Interviewer: What surface of the target does this nanobody cover?

Designer: It spans two patches on a MarR-type helix-turn-helix protein from Cellvibrionales. One is a hydrophobic patch bordered by glutamates, and the other is a helix face with acidic side chains. All structures and binding effects here are computed predictions, not experimental findings.

Interviewer: The target sequence is: MNKPVAEESGSAQSLMGIPTAVDLLPYLMNRLTSKINRMWLLELRPHGLTIPRWQVLSILKVMDGCRIGELAEMAGSEQAVLSRVVDQMQRDGLIERRPAAEDSRATEVWITPSGDSLYQQLLPQAARHVDRLVRAFDDGEASQMAQSLEKMLDDIAGQ

The starting nanobody is: QVQLVESGGGLVQAGGSLRLSCAASERISSMFLMGWFRQAPGKEREFVAAITRNGRRIDYADSVKGRFTISRDNNKNTISLQMNSLKPEDTAVYYCAARRILFGVGNEESYRHWGQGTQVTVSS

Predicted structure:
């Protein structure tokens, strides 16, 4: 037999339409993302990077030779927005475009040696950034949180 | 729910070859990462090989490098594992696995979709 939900204030918050912790997930994730991005941008800006540019480098390290549409899908970005990011990164020498071998109308995006070097230079800072984000948790809690977020993303991506 | 089905397992003598295949119930282009794991009796399941959607990144466990080849065929909607120079220590149940997202922890826990497995037995 399941007990009713007990809330810290001792109130019937769910019964009065006050959100439970689960109902707050979209708000919490959005606010957390905003804070995380602000913190990370402070580390990126001296290197001429933005969050979207870091994302492109990160994606290409795993899946070099992506089409712009694939990059947009993986970054969760509109294709037109990502295309401008790619244009700027190409001007800065961090990536290059190549026509696809199987369809010359399709364009692939490839990381350059400069882009790779910049990515590698920032890996220690990225690791410290992650450490700051999860320091309130033990390793087990942080790992479980990461797995829960991956599960949610995987399920949503299958919709 | 995606379903993954392995085939091609069996019994083979040491030094022989075997080719495993994995078919998916949906287009494999929806999976950014697919791979193979194996579990020998009494041991933990271990990574064997993985391949990205565009085929440009391929990773192998050290124990199988040079002997095994993972490949992806979008037209047949399958991934495959060509296993050459088989050894008795390759005896295991082989599992096909996939995940829809590109970034994960890079280990077994990030693969959300699994086949039932196919037995590979290498006799001496």
């Amino acid at each position: 037999m399941n007990k009713p939900v007990a809330e810290e204030s001792g109130s019937a918050q769910s019964l009065m339409g006050i959100p439970t912790a689960v109902d707050l997930l979209p708000y919490l994730m959005n606010r957390l993302t905003s804070k995380i991005n602000r913190m990370w941008l402070l580390e990126l800006r001296p290197h001429g990077l933005t969050i979207p540019r870091w994302q492109v480098l990160s994606i290409l390290k795993v899946m070099d030779g992506c089409r712009i549409g694939e990059l947009a899908e993986m970054a969760g970005s509109e294709q037109a927005v990502l295309s401008r990011v790619v244009d700027q990164m190409q001007r800065d020498g961090l990536i290059e475009r190549r026509p696809a071998a199987e369809d010359s109308r399709a364009t692939e995006v490839w990381i350059t040696p400069s882009g790779d070097s910049l990515y590698q230079q920032l890996l220690p800072q990225a690791a410290r950034h992650v450490d700051r984000l999860v320091r309130a948790f033990d390793d087990g809690e942080a790992s479980q949180m990461a797995q829960s977020l991956e599960k949610m993303l995987d399920d949503i991506a299958g919709q | 729910q995606v379903q993954l089905v392995e085939s091609g397992g069996g019994l083979v003598q040491a030094g022989g070859s075997l080719r495993l295949s994995c078919a998916a119930s949906e287009r494999i282009s929806s999976m950014f990462l697919m791979g193979w794991f194996r579990q020998a009796p009494g041991k933990e399941r271990e990574f064997v090989a993985a391949i990205t959607r565009n085929g440009r990144r391929i990773d192998y466990a050290d124990s199988v490098k040079g002997r095994f080849t993972i490949s992806r065929d979008n037209n047949k909607n399958t991934i495959s594992l060509q296993m050459n120079s088989l050894k008795p220590e390759d005896t295991a149940v082989y599992y096909c696995a996939a995940r829809r997202i590109l970034f994960g922890v890079g280990n077994e826990e990030s693969y959300r979709h699994w086949g039932q497995g196919t037995q590979v037995t290498v006799s001496s």

Numbering runs sequentially along each chain, not by an antibody scheme, and swaps are always in the binder.

The first candidate is Asn54Ser/Val105Ala/Ser110His. In CDR2, Asn54 rests on target Met63 and hydrogen-bonds to the Asp64 backbone. In CDR3, Ser110 and the Val105 backbone hydrogen-bond to target Glu150. Is this a predicted upgrade?

Designer: No, a large downgrade, with no reliable pose. The shorter serine may not reach that backbone, but the swaps cannot be judged separately.

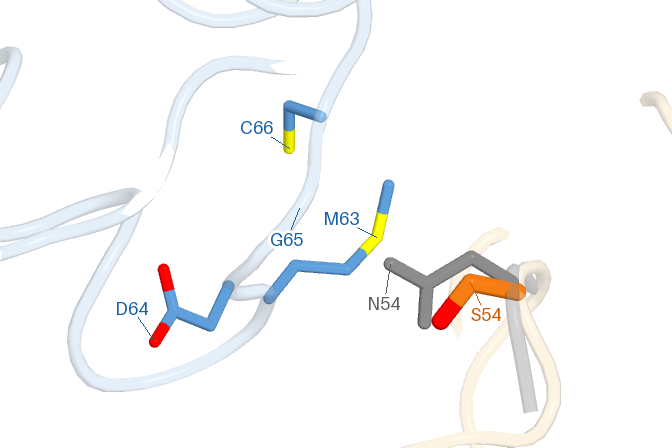
Asn54Ser, laid onto the earlier pose near target Met63, Asp64, Gly65 and Cys66, with the old side chain gray, the new one orange and target residues blue. The close-ups each come from a single predicted structure, whose polar contacts are dashed; some don't hold up in repeat predictions, and the text doesn't count them.

Interviewer: In Arg53Ile/Leu102Phe/Arg112Gly, Arg53 starts out salt-bridged to target Glu70 and Glu73. Leu102 lies against target Ile59, Val62, Met63 and Met74, while Arg112 meets Gln147, Lys151 and Asp154. What happens to predicted affinity?

Designer: It falls sharply, and the model cannot place the binder with confidence. Removing two positive charges beside acidic residues is a plausible cause, as is crowding by phenylalanine.

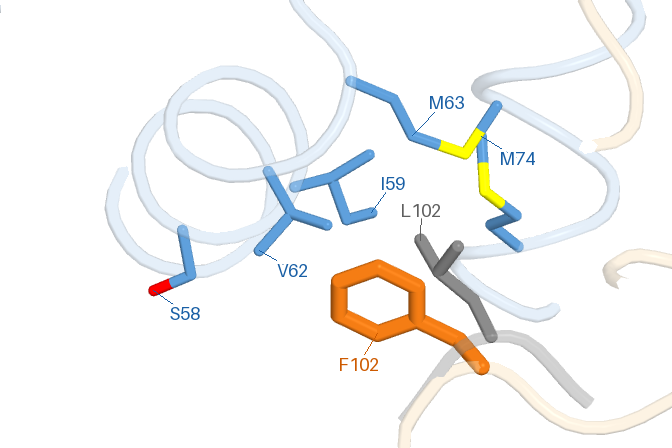
Leu102Phe beside target Ser58, Ile59, Val62, Met63 and Met74.

Interviewer: Ile101, in CDR3, packs against target Glu150 and Leu153. Does Ile101Asn reduce the predicted hold?

Designer: Yes, the hold is reduced. Asn101 still touches Leu153 and hydrogen-bonds to Glu150, but binder Ser110 loses its own bond to that glutamate. Trading one bond for another probably fails to repay the lost hydrophobic surface.

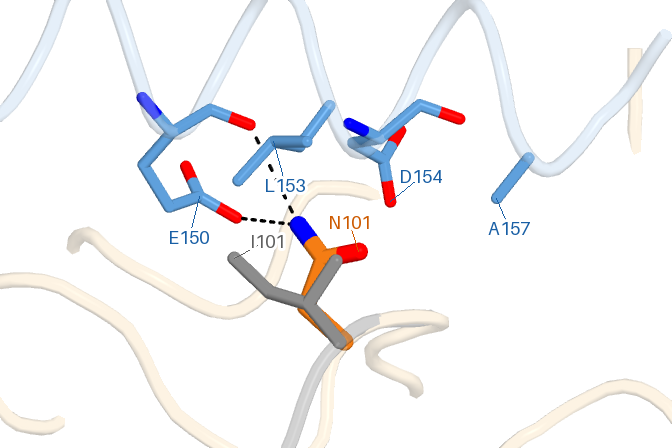
Ile101Asn with target Glu150, Leu153, Asp154 and Ala157.

Interviewer: Take Phe32Trp/Thr52Leu/Arg57Leu/Ile101Ala. Phe32, in CDR1, lies on target Met63, Glu73 and Met74. Thr52 touches Met63, Arg57 grazes Lys61 and Val62, and Ile101 meets Glu150 and Leu153. Is the modelled binder stronger or weaker?

Designer: Much weaker, with no dependable pose. Two larger side chains may crowd Met63, while alanine offers the other patch little to pack against.

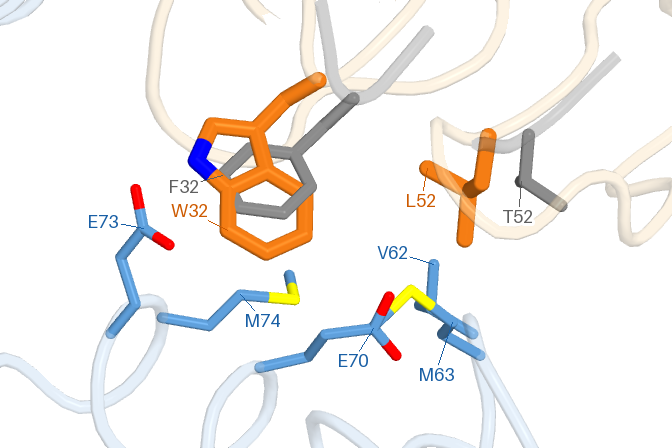
Phe32Trp/Thr52Leu near target Val62, Met63, Glu70, Glu73 and Met74.

Interviewer: Ile101Trp replaces that same isoleucine on target Glu150 and Leu153. Is complex formation predicted to be favoured or disfavoured?

Designer: Disfavoured. Tryptophan keeps both partners, reaches Ala157 and hydrogen-bonds to Asp154. Despite some gains elsewhere, binder Arg100 loses its backbone bond to Asp154, and Arg53 its salt bridge to Glu70. The bulky ring seems to shift the binder at its neighbours' expense.

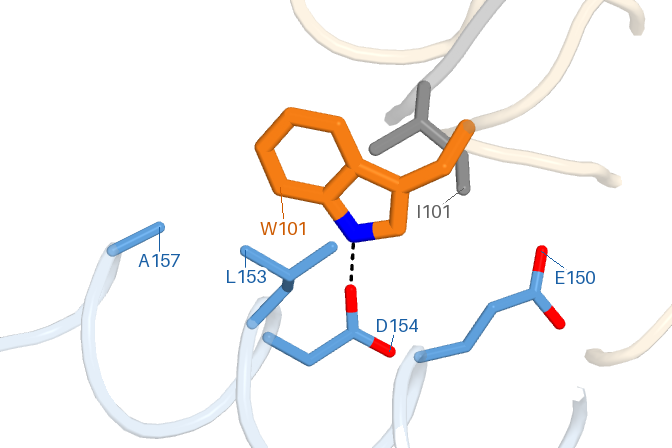
Ile101Trp with target Glu150, Leu153, Asp154 and Ala157.

Interviewer: Consider Phe32Tyr/Arg53Lys/Ile101Asn/Leu102Pro. Phe32 and Leu102 share the hydrophobic patch, Arg53 pairs with target Glu70 and Glu73, and Ile101 sits on Glu150 and Leu153. Does the modelled association become less stable?

Designer: No, it becomes more stable, and this is now the current lead. Tyr32 keeps the ring's packing, touches target Glu70 and hydrogen-bonds to Glu73. Lys53 pairs with Glu70 alone, and Pro102 rests on Val62 and Met74. Asn101 bonds to Glu150, which also gains a salt bridge from binder Arg99.

Tyrosine plausibly suits a greasy patch with an acidic rim, and proline may stiffen CDR3, though neither is isolated. Ile101Asn was unfavourable alone, so its companions apparently outweigh or alter its effect.

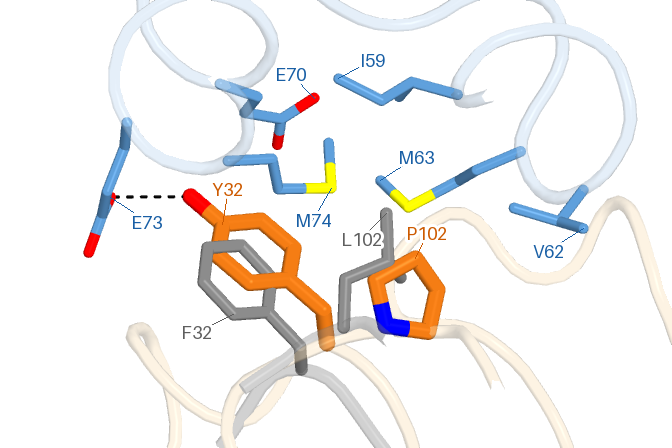
Phe32Tyr/Leu102Pro among target Ile59, Val62, Met63, Glu70, Glu73 and Met74.

Interviewer: Now Arg27Ile/Tyr32Leu/Arg100Met/Glu109Arg. Arg27 brushes target Ala157, and Tyr32 has the contacts just described. Arg100 lies on Ala157 and salt-bridges Asp154, while Glu109 hydrogen-bonds to Ser143. Is it a predicted upgrade on the current lead?

Designer: No, a steep downgrade. Ile27 has no lasting contact, Leu32 keeps only the two methionines, and Met100 touches Asp154 without pairing charges. Arg109 makes a backbone hydrogen bond with Gln147, which probably cannot offset the polar contacts lost on both patches.

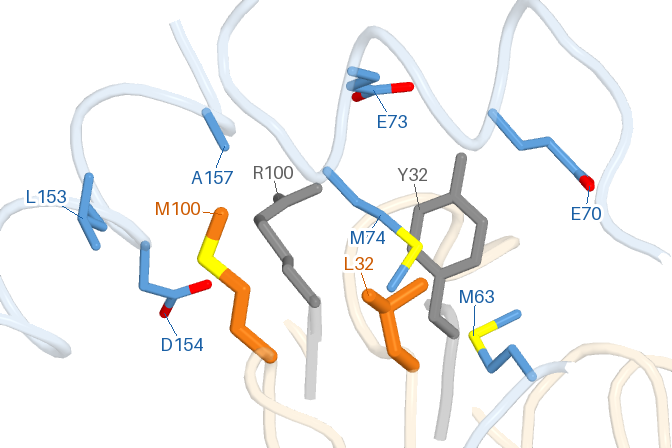
Tyr32Leu/Arg100Met with target Met63, Glu70, Glu73, Met74, Leu153, Asp154 and Ala157.

Interviewer: Tyr32 spans target Met63, Met74, Glu70 and Glu73. What does Tyr32Asp alone do to predicted affinity?

Designer: It lowers it greatly. Asp32 touches only Met74. It lacks the ring and brings negative charge near two glutamates, and both changes probably hurt.

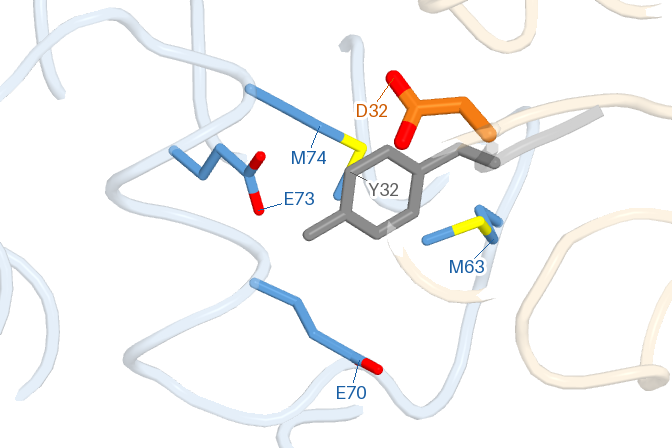
Tyr32Asp beside target Met63, Glu70, Glu73 and Met74.

Interviewer: In Arg27Lys/Ser30Arg/Arg56Ile/Arg112Asn, Arg27 and Ser30 only skim target Ala157 and Glu73, respectively. Arg56, in CDR2, bonds to the target's Gly65 backbone, pairs with its Glu108 and lies on its Trp110. Arg112 rests on Lys151 and Asp154. Is the predicted hold reduced?

Designer: Yes, severely, and no convincing pose emerges. Isoleucine cannot reproduce Arg56's polar contacts, and asparagine shortens the reach at 112, so either could contribute.

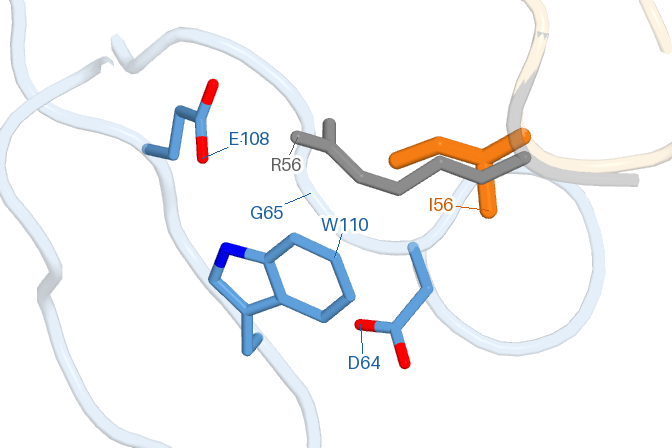
Arg56Ile near target Asp64, Gly65, Glu108 and Trp110.

Interviewer: Arg99Tyr/Phe103Val/Arg112Ser falls entirely in CDR3. Arg99 pairs with target Glu150, Phe103 covers Ser58, Ile59 and Val62, and Arg112 lies on Lys151 and Asp154. Would you expect a stronger or weaker binder?

Designer: Far weaker, with its placement uncertain. Valine would cover less hydrophobic surface, and two positive charges leave the acidic helix, so both patches may suffer.

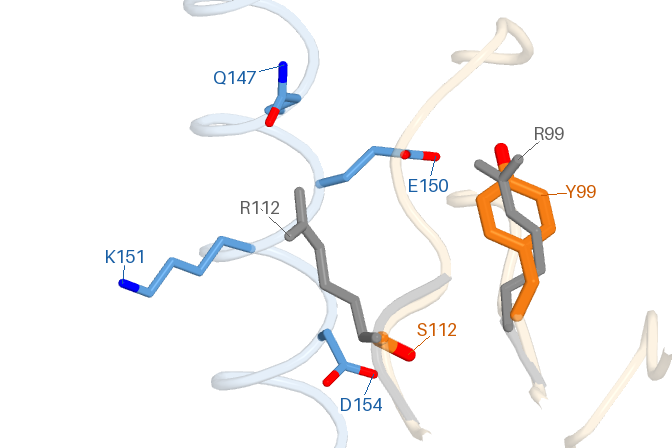
Arg112Ser/Arg99Tyr, laid onto the earlier pose beside target Gln147, Glu150, Lys151 and Asp154.

Interviewer: In the current lead, Ser110 makes only glancing contact with target Glu150. Is modelled complex formation favoured or disfavoured by Ser110Leu?

Designer: Favoured, so this becomes the current lead. Leu110 packs against target Ala146 and Gln147, and binder His113 settles against Asp154. Hydrogen bonds from binder Asn101 and Glu109 drop out, but covering more of the helix with a nonpolar side chain is likely worth more.

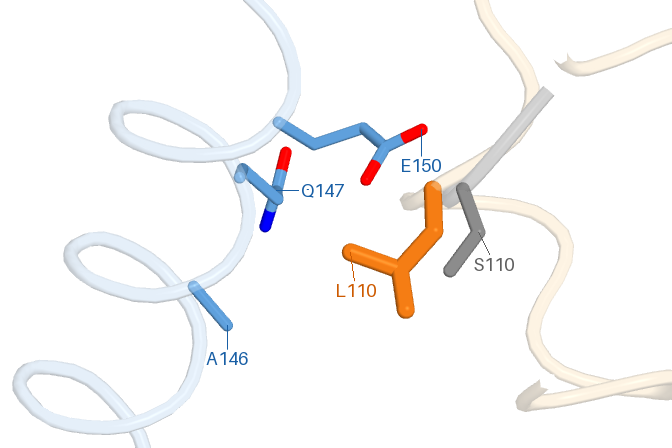
Ser110Leu with target Ala146, Gln147 and Glu150.

Interviewer: Next is Tyr32Phe/Lys53Arg/Phe103Trp/Arg112Lys. Tyr32 bonds to target Glu73, Lys53 pairs with Glu70, Phe103 covers Ser58, Ile59 and Val62, and Arg112 lies along Glu150, Lys151 and Asp154. Does the predicted association become less stable?

Designer: Yes, much less. Phe32 lacks the hydrogen bond, Trp103 trades Ser58 for Met74, and Lys112 hardly reaches the helix. Arg53 pairs with both Glu70 and Glu73, but that apparently cannot compensate.

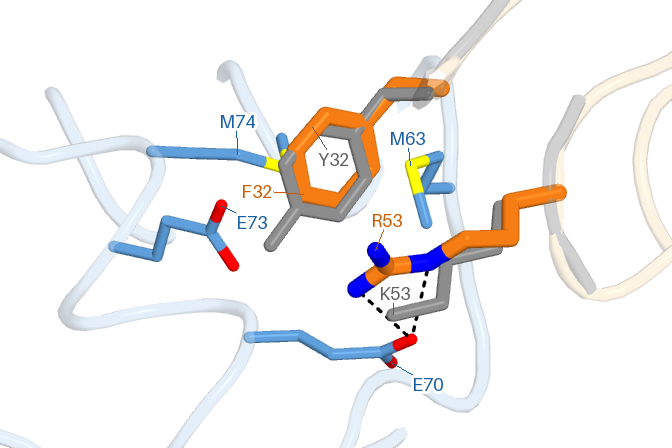
Tyr32Phe/Lys53Arg beside target Met63, Glu70, Glu73 and Met74.

Interviewer: Consider Tyr32Trp/Asn54Gln/Arg99Asn/Leu110Ser. Tyr32 and Asn54 both touch target Met63, bonding to Glu73 and the Asp64 backbone, respectively. Arg99 pairs with Glu150, and Leu110 covers Ala146 and Gln147. Is this a predicted upgrade?

Designer: No, a major downgrade, without a trustworthy pose. It reverses the favourable leucine swap, and the larger residues at 32 and 54 may fit poorly around Met63.

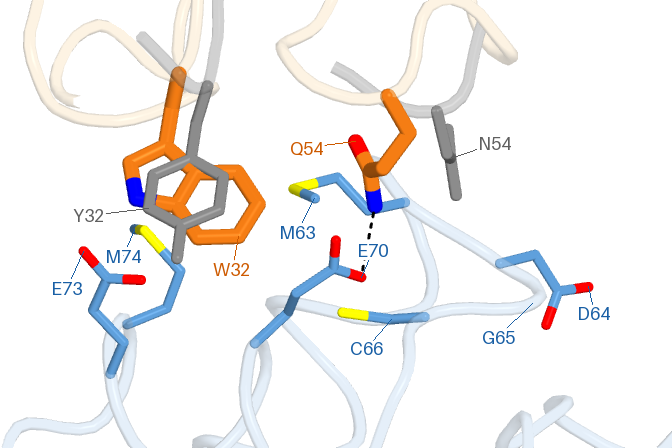
Tyr32Trp/Asn54Gln near target Met63, Asp64, Gly65, Cys66, Glu70, Glu73 and Met74.

Interviewer: Arg99Ser/Glu108Leu/Glu109Gly alters CDR3. Arg99 salt-bridges target Glu150, the binder's Glu108 has no persistent contact, and Glu109 touches target Gln147. What does it do to predicted affinity?

Designer: It raises it, giving a new current lead. Ser99 and Gly109 only brush the target, and Leu108 makes no steady contact. Binder Asn101 regains its bond to Glu150, while Arg56 loses its Gly65 bond and its salt bridge to the target's Glu108. These contacts do not explain the gain. Shedding two glutamates near an acidic surface might help, or the loop may sit more easily.

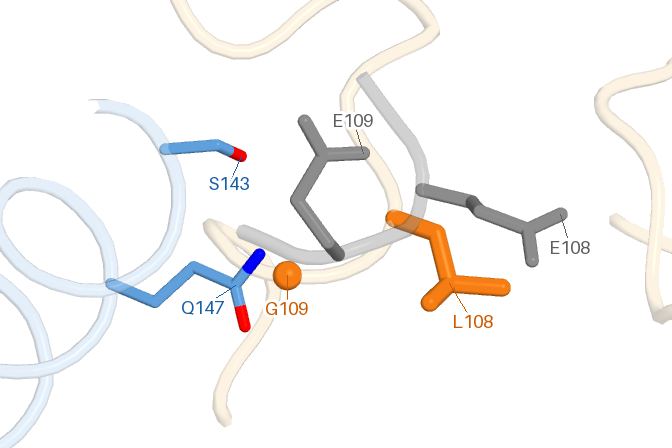
Glu109Gly/Glu108Leu with target Ser143 and Gln147.

Interviewer: Arg112 lies along target Glu150, Lys151 and Asp154, close to that lysine's like charge. Does Arg112Lys alone reduce the predicted hold?

Designer: No, it is about the same, so the current lead stays. Lys112 keeps those partners and hydrogen-bonds to the Gln147 backbone. Either long, positive side chain seems to serve here.

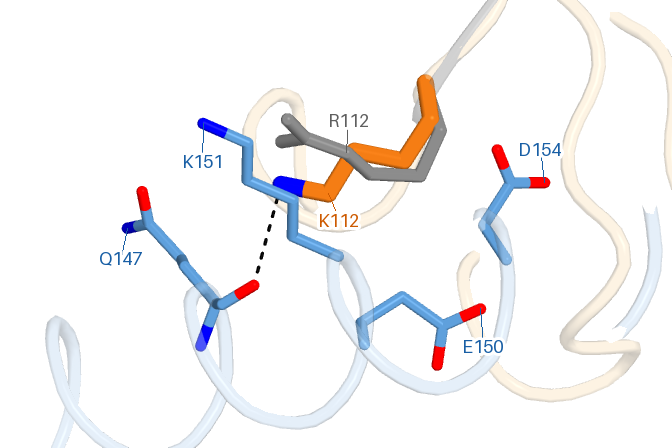
Arg112Lys with target Gln147, Glu150, Lys151 and Asp154.

Interviewer: Which design is best overall?

Designer: The one carrying Phe32Tyr/Arg53Lys/Arg99Ser/Ile101Asn/Leu102Pro/Glu108Leu/Glu109Gly/Ser110Leu. It is predicted to bind far better than the start, with a confidently modelled interface.

Its sequence is: QVQLVESGGGLVQAGGSLRLSCAASERISSMYLMGWFRQAPGKEREFVAAITKNGRRIDYADSVKGRFTISRDNNKNTISLQMNSLKPEDTAVYYCAASRNPFGVGNLGLYRHWGQGTQVTVSS

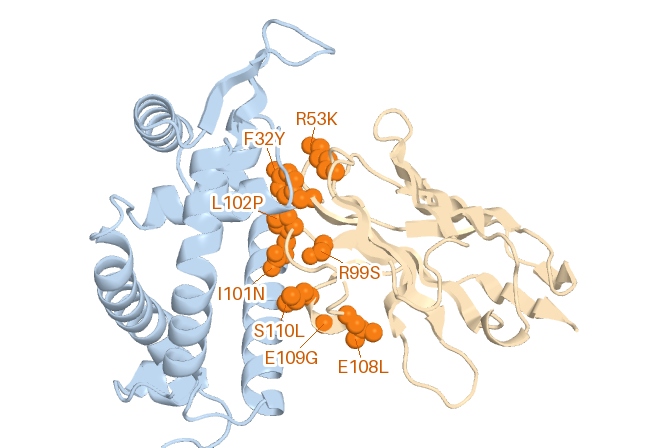
The whole final complex, with the target pale blue, the binder pale orange and side chains that differ from the start as orange spheres.

Interviewer: What does this target want from a binder?

Designer: The predictions favour hydrophobic cover edged with hydrogen-bond donors and positive charge. On the first patch, binder Tyr32 covers target Met63 and Met74 while bonding to Glu73, and compact Pro102 and aromatic Phe103 meet around Val62. Positive Lys53 pairs with target Glu70, Thr52 touches Met63, and Asn54 and Arg56 bond to the Asp64 backbone.

On the acidic helix, they favour binder Arg100 and His113 at target Asp154, arginine or lysine at 112, and leucine at 110, which ends up against Glu150. Asn101 bonds to that glutamate, but appears in an improved design only with companion swaps.

They disfavour aspartate at 32 and tryptophan at 101. Candidates with tryptophan at 32, another residue at 54 or 103, or a short side chain at 112 also fare badly, though always alongside other swaps. Extra contacts at one position are not enough if its neighbours lose theirs.